User: My target is a HigB family toxin from a type II toxin-antitoxin system. Where does this minibinder sit on it?

Target: MHVISEKMLREFWVVHPDSEAPLRAWSRVVNQAKWKTFADVREAIPHADLVGDLTVFNIGENRYRLIVAVHTNRGKVFVRHVLTHPEYDRGQWKEKPSPPRHQSKTKAPQRKDKPE

Starting binder: QYELLLYYRQYLNNQFYYKYQQFDARQEARAAAQGISDEEDERAMEAFLRRMERLMDEKVAAFRRRLAQ

Folding the sequences together gives this model.
Amino acid sequence: MHVISEKMLREFWVVHPDSEAPLRAWSRVVNQAKWKTFADVREAIPHADLVGDLTVFNIGENRYRLIVAVHTNRGKVFVRHVLTHPEYDRGQWKEKPSPPRHQSKTKAPQRKDKPE
Amino acid sequence: QYELLLYYRQYLNNQFYYKYQQFDARQEARAAAQGISDEEDERAMEAFLRRMERLMDEKVAAFRRRLAQ
């Protein structure tokens, strides 16, 4: 599977250095995997959890949560969120992301390009 | 500072994922309507993904420069 993007993982472990080794290990498993179903995901990583269209992994002895979208038809794994356990429990990752300030307001509703 | 960069990267990744879904849906609609080959579809998807990665890297670099000022 092709992980998109490894930079997200790297930027997370710059802030959380104890996440580097387990995130690199996760990335190595996924890069060598050829997943076709969620059963394949759980065979490779037994504690993987399916939450809607997202797959959740425990990282670093449950200190962190890695949330991805697996696209088996494309052979891609999209990194959606990398969170501490408290951040995950707050549930904001289920919400539509807010743009940075100075998002241009046009006559057309900008929210058309956001997931809902 | 690094926490702000991490937040911004996560924000961009989610915007990128939304754009990917839209592009993938457009490719599916084109295949149904016009019959594009699997090779054309894969080339278009890979080009899209490379362009999005470049755009994200540029935006993160620009944001980092703003934080350094």

Expert: Its two helices lie across the toxin's first helix and neighboring strands, a hydrophobic patch bordered by charged residues. All structures and outcomes here are computed predictions, unconfirmed by experiment. Each candidate is compared with the parent, the best design so far.

User: What happens with Gln10 to Met and Asn13 to Asp in the binder?

Expert: Predicted binding is about the same, so the parent stays. Both positions still touch target Met8, although methionine cannot make glutamine's hydrogen bond to the backbone of target Val82.

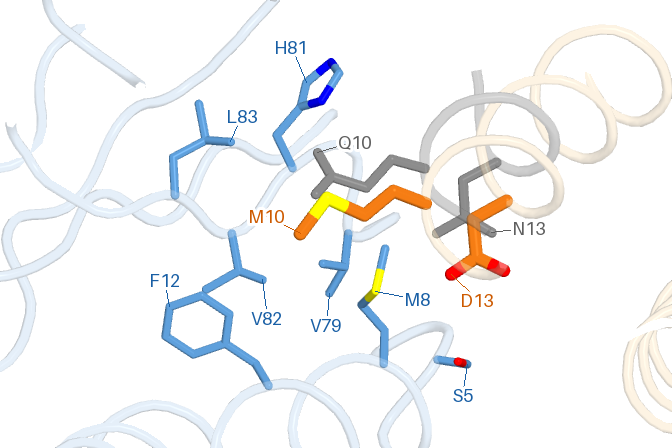
Gln10 to Met and Asn13 to Asp near target Met8 and Val82, with old side chains gray, new ones orange and target residues blue. Only one of the repeated predictions is pictured each time, with dashes for its possible hydrogen bonds; the text follows the consensus of the predictions, so the two can differ.

User: And Leu5 to Ile with Gln15 to Ser?

Expert: The candidate ranks level and is not kept. Position 5 only grazes target Glu11 either way, and neither residue at 15 has a steady partner.

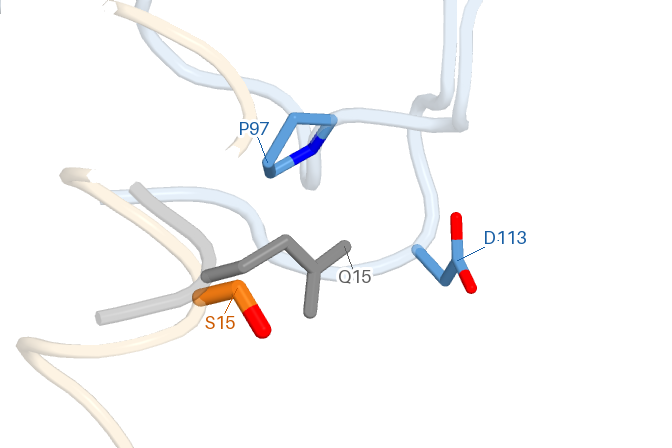
Gln15 to Ser, with target Pro97 and Asp113.

User: What about Asn14 to His and Tyr17 to Arg?

Expert: Predicted binding is far weaker, with no reliable placement. In the parent, Asn14 hydrogen-bonds to target Arg80, while Tyr17 nestles against target Ala69, His71, Phe78 and Arg80 and hydrogen-bonds to that histidine. A positive charge probably suits this spot poorly.

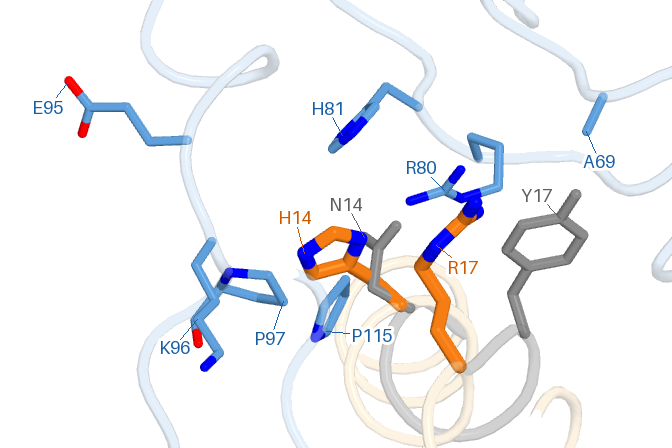
Tyr17 to Arg and Asn14 to His, overlaid on the parent's pose near target Ala69 and Arg80.

User: Arg9 to Lys and Glu46 to Tyr?

Expert: This ranks far lower, and its pose is uncertain. The parent's Arg9 and Glu46 form salt bridges with target Glu11 and Lys76, respectively. Lysine keeps the charge but may lack arginine's reach, while tyrosine is uncharged.

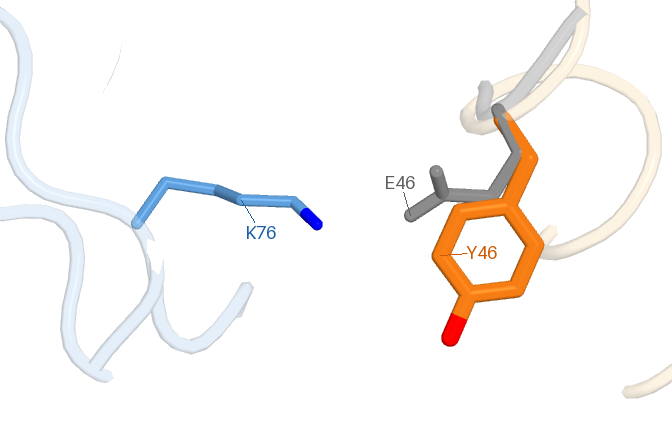
Glu46 to Tyr, overlaid on the parent's pose beside target Lys76.

User: How do Glu3 to Ala, Leu5 to Phe and Phe16 to Thr fare?

Expert: They rank lower. Position 3 lets go of target Val15, position 16 leaves target Ile4 and Phe78, and Phe5 finds no partner. Reduced hydrophobic coverage is a plausible cause.

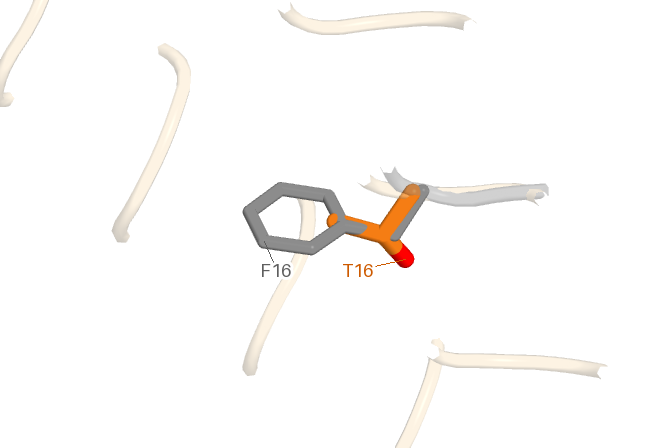
Phe16 to Thr, with the parent overlaid on the new pose and no target residue near enough to draw.

User: Tyr17 to Lys, Glu42 to Asn and Leu49 to Phe?

Expert: Predicted binding is much weaker, without a dependable pose. The parent's Glu42 is peripheral, but its Leu49 rests against target Ile4, Lys76 and Phe78. Crowding there or losing the Tyr17 ring could be responsible.

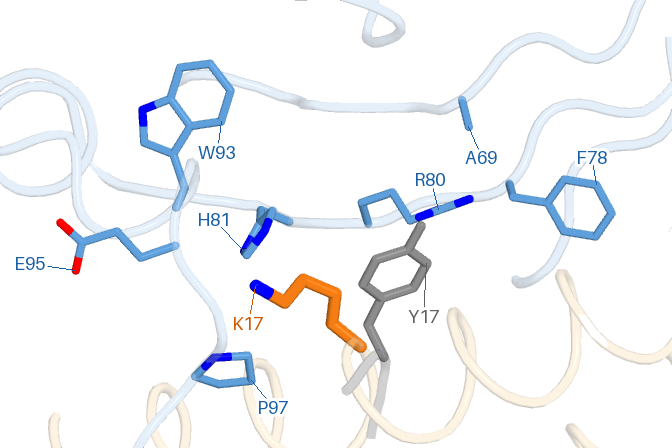
Tyr17 to Lys, with target Ala69, Phe78 and Arg80.

User: What of Gln10 to Ser, Phe16 to Tyr and Leu49 to Phe?

Expert: The candidate ranks lower. Phe49 keeps leucine's partners, but Ser10 lacks the hydrogen bond to target Val82, Tyr16 loses target Phe78, and binder Glu46 loses its salt bridge. Any of these could contribute.

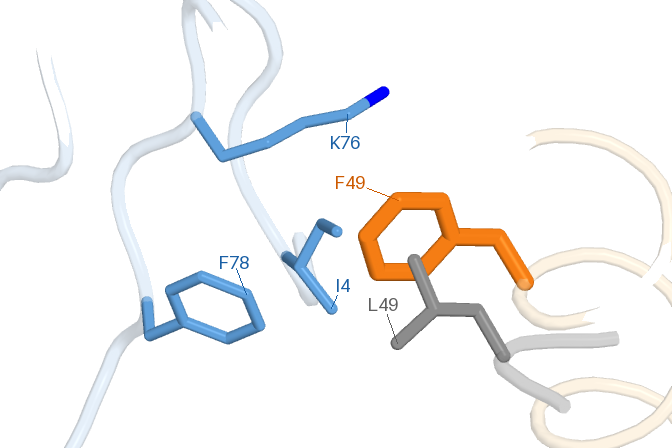
Leu49 to Phe, with target Ile4, Lys76 and Phe78.

User: Gln10 to Asn and Tyr17 to Trp?

Expert: Predicted binding is weaker, and the binder shifts. Trp17 retains tyrosine's neighbors without the hydrogen bond to target His71, and the shorter Asn10 misses target Val82. Aromatic bulk alone may not suffice.

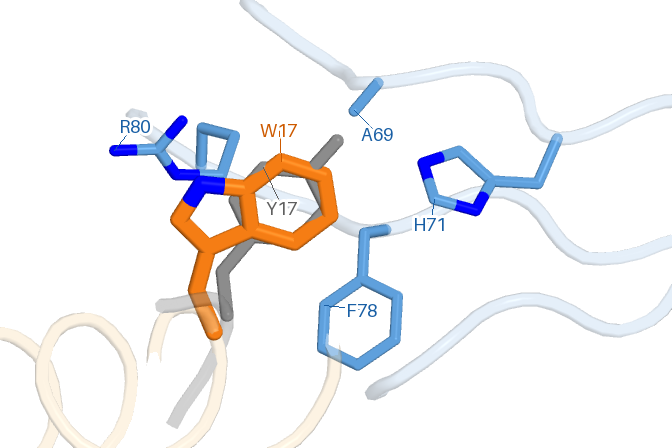
Tyr17 to Trp, with target Ala69, His71, Phe78 and Arg80.

User: Suppose Arg9 to Lys comes with Glu53 to Val.

Expert: That ranks far lower, with no trustworthy pose. In the parent, Arg9 lies along target Lys7, Met8 and Glu11, and Glu53 forms a salt bridge with that lysine. Both swaps may disturb this charged cluster.

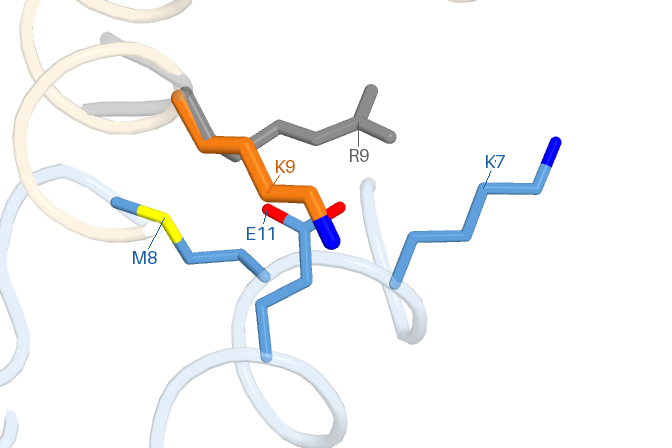
Arg9 to Lys, overlaid on the parent's pose near target Lys7, Met8 and Glu11.

User: Arg9 to Tyr, Tyr17 to Glu and Met45 to Tyr?

Expert: Predicted binding is far weaker, and the placement is unresolved. The swaps remove Arg9's charge and Tyr17's ring, and add bulk where Met45 meets target Arg74. Their effects cannot be separated.

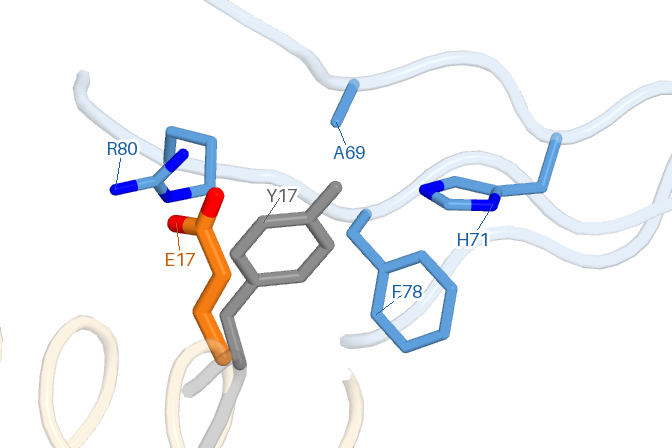
Tyr17 to Glu, overlaid on the parent's pose near target His71, Phe78 and Arg80.

User: How about Arg9 to Ile, Tyr11 to Trp and Tyr17 to Met?

Expert: It ranks much lower, in a shifted pose. Ile9 touches target Glu11 without a salt bridge, Trp11 leaves target Pro97 and Pro99, and Met17 loses target Ala69 and His71. Hydrophobicity seems a poor substitute for the original fit.

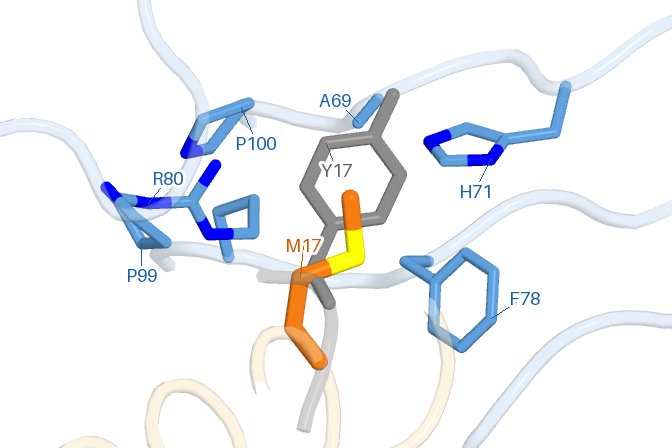
Tyr17 to Met, with target Ala69, His71, Phe78 and Arg80.

User: Tyr2 to Phe and Glu46 to Met?

Expert: Predicted binding is essentially unchanged, and the parent stays. The pose moves, Phe2 leaves target Val14, and Met46 meets target His2. Binder Glu42 takes over the salt bridge to target Lys76, perhaps compensating.

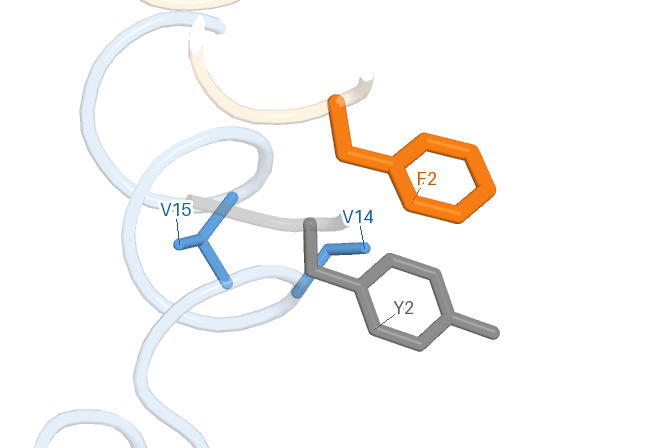
Tyr2 to Phe, with target Val14 and Val15.

User: Leu6 to Ala and Gln15 to Arg?

Expert: This ranks alongside the parent and is not adopted. Ala6 keeps target Glu11 but loses target Phe12 and Val15, and position 15 remains unengaged. The contacts do not explain why this costs so little.

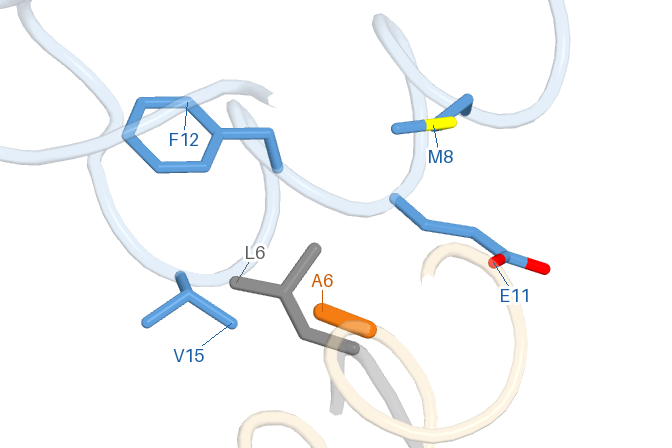
Leu6 to Ala, with target Glu11, Phe12 and Val15.

User: What do Tyr8 to Val, Asn13 to Ser and Tyr17 to Gln do?

Expert: They make predicted binding far weaker and shift the pose. Val8 loses target Pro100. Ser13 hydrogen-bonds to target Val79's backbone, and Gln17 to target His71 and Arg80, but these bonds apparently cannot replace the lost aromatic packing.

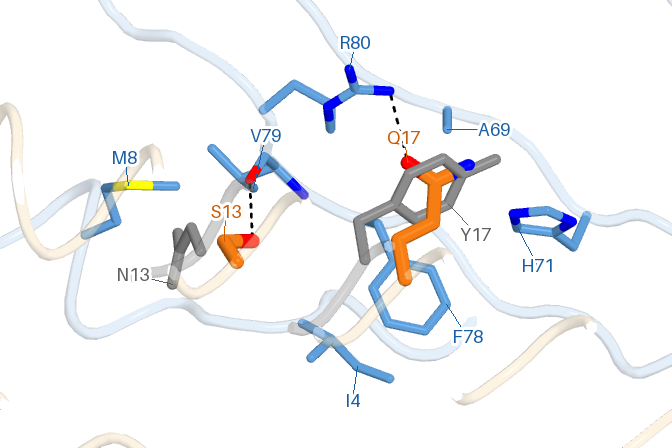
Tyr17 to Gln and Asn13 to Ser, with target His71, Val79 and Arg80.

User: Arg30 to Leu, Ala31 to Met and Met45 to Ile?

Expert: The candidate ranks higher and becomes the parent. Positions 30 and 31 stay off the target, and Ile45 meets target Arg74 as methionine does. Binder Glu28 gains a hydrogen bond to target Asn73, while binder Tyr20 loses one to target His71. These contacts leave the gain unexplained.

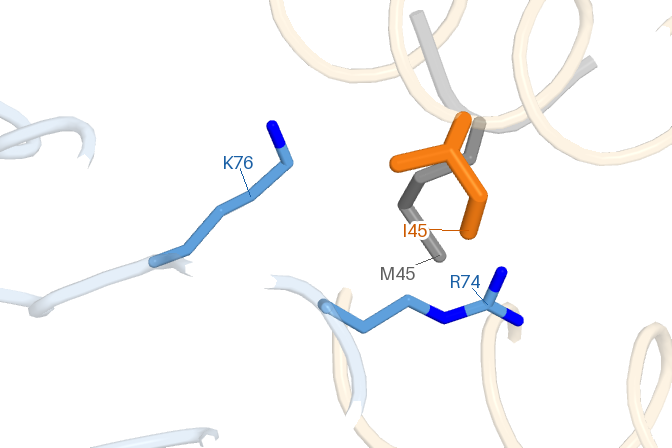
Met45 to Ile, with target Arg74 and Lys76.

User: Leu6 to His, Asn14 to Glu and Glu46 to Asn?

Expert: Predicted binding holds about steady, so these are not kept. In a shifted pose, His6 loses target Val15, Glu14 forms a salt bridge with target Arg80, and Asn46 makes a hydrogen bond to target Lys76 in place of a bridge. Gains and losses may cancel.

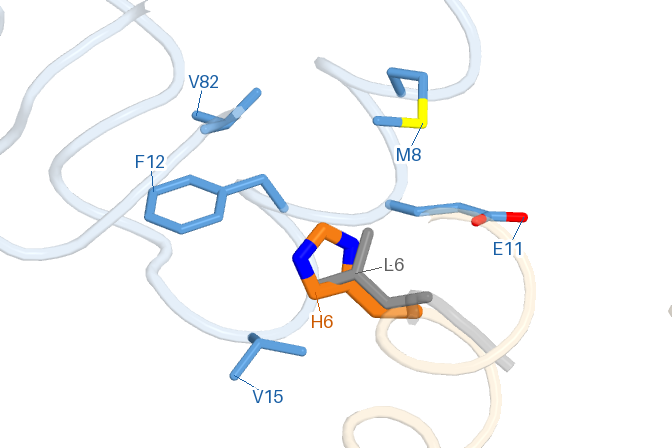
Leu6 to His, with target Glu11, Phe12 and Val15.

User: And Tyr7 to Val, Gln10 to Phe and Tyr20 to Leu?

Expert: That ranks far lower. Val7 only brushes target Pro100 and Leu20 keeps target Phe78, but Phe10 trades target Met8 and Val82 for Leu83 and Gln92. The pose shifts and binder Leu6 leaves the target's first helix, possibly because the new ring does not fit glutamine's place.

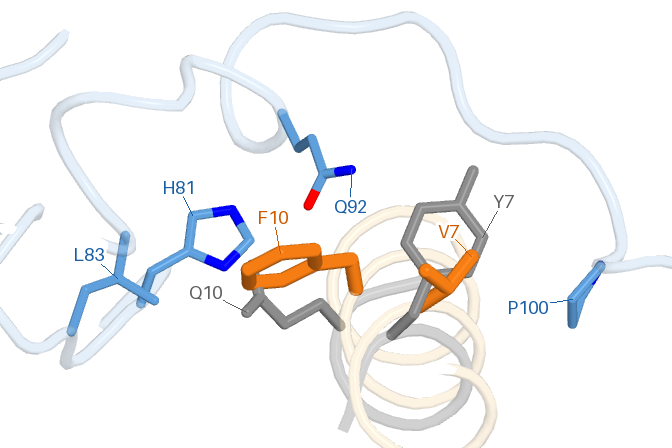
Gln10 to Phe and Tyr7 to Val near target Leu83, Gln92 and Pro100, with the parent overlaid on the new pose.

User: Gln10 to Met with Glu46 to Asp?

Expert: The ranking is about even, leaving the parent in place. Asp46 preserves the bridge to target Lys76. Flexible Met10 lies against target Met8, His81 and Leu83, which may offset its lost hydrogen bond.

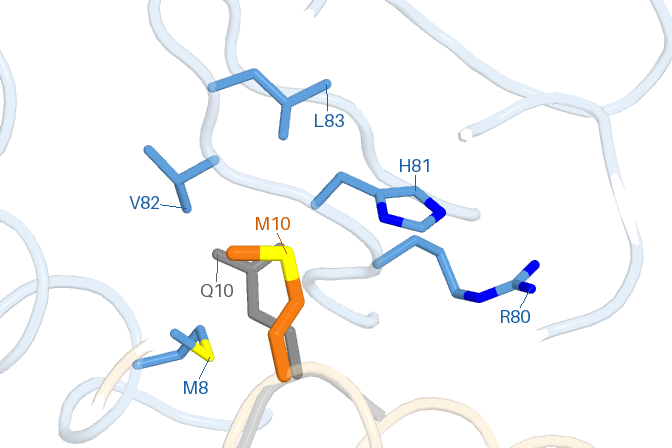
Gln10 to Met, with target Met8, His81 and Leu83.

User: Leu6 to Phe and Glu28 to Leu?

Expert: Predicted binding is stronger, and both swaps carry forward. Phe6 keeps target Glu11 and Phe12 and exchanges target Val15 for Met8 and Val82. Leu28 gives up the hydrogen bond to target Asn73, while binder Tyr7 gains one to target Glu87. The ring plausibly fills the hydrophobic patch better, though neither swap is tested alone.

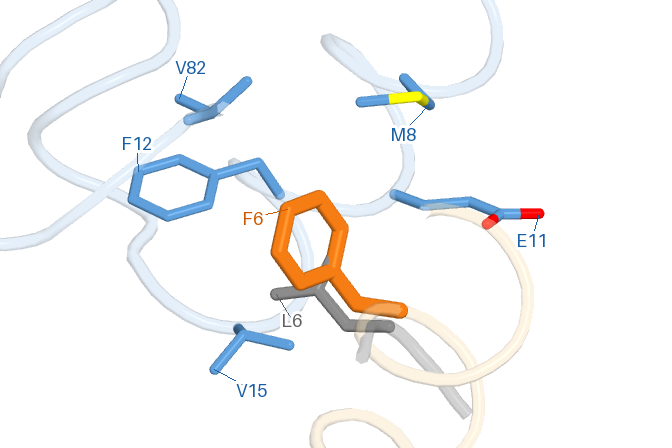
Leu6 to Phe, with target Met8, Glu11, Phe12 and Val82.

User: Which design ranks highest overall?

Expert: The one combining Leu6 to Phe, Glu28 to Leu, Arg30 to Leu, Ala31 to Met and Met45 to Ile. Its predicted binding is far stronger than the starting design's, with a confidently modelled interface.

Final binder: QYELLFYYRQYLNNQFYYKYQQFDARQLALMAAQGISDEEDERAIEAFLRRMERLMDEKVAAFRRRLAQ

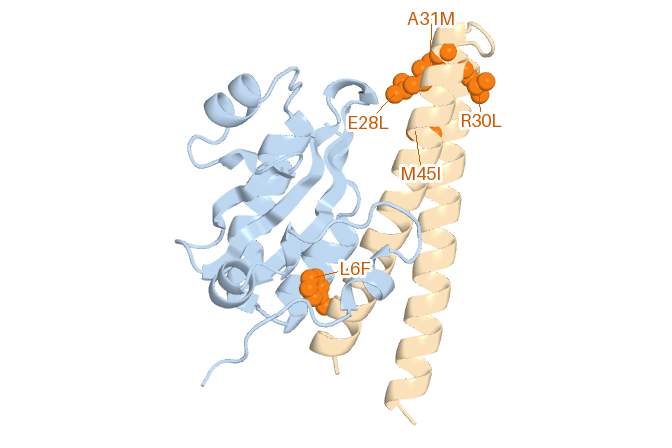
The final complex, with the target pale blue, the binder pale orange and changed side chains as orange spheres.

User: What does this target want from a binder?

Expert: The predictions favor tyrosine at binder position 17, offering a ring to target Phe78 and Arg80 and a hydrogen bond to target His71, and arginine at 9, paired with target Glu11. Every candidate replacing either ranks lower, though always with other swaps present.

Near target Met8, they favor phenylalanine at binder position 6 and a long, flexible glutamine or methionine at 10. Binder Leu49 supplies hydrophobic cover for target Ile4 and Phe78. Acidic binder residues match the basic rim: Asp24 and Asp41 meet target Arg74, Glu53 and Asp57 meet target Lys7, and the more replaceable Glu46 meets target Lys76.

As far as combined swaps can show, the predictions argue against short or aromatic residues at binder position 10, replacing Phe16, and above all giving up Arg9 or Tyr17, even for similar side chains.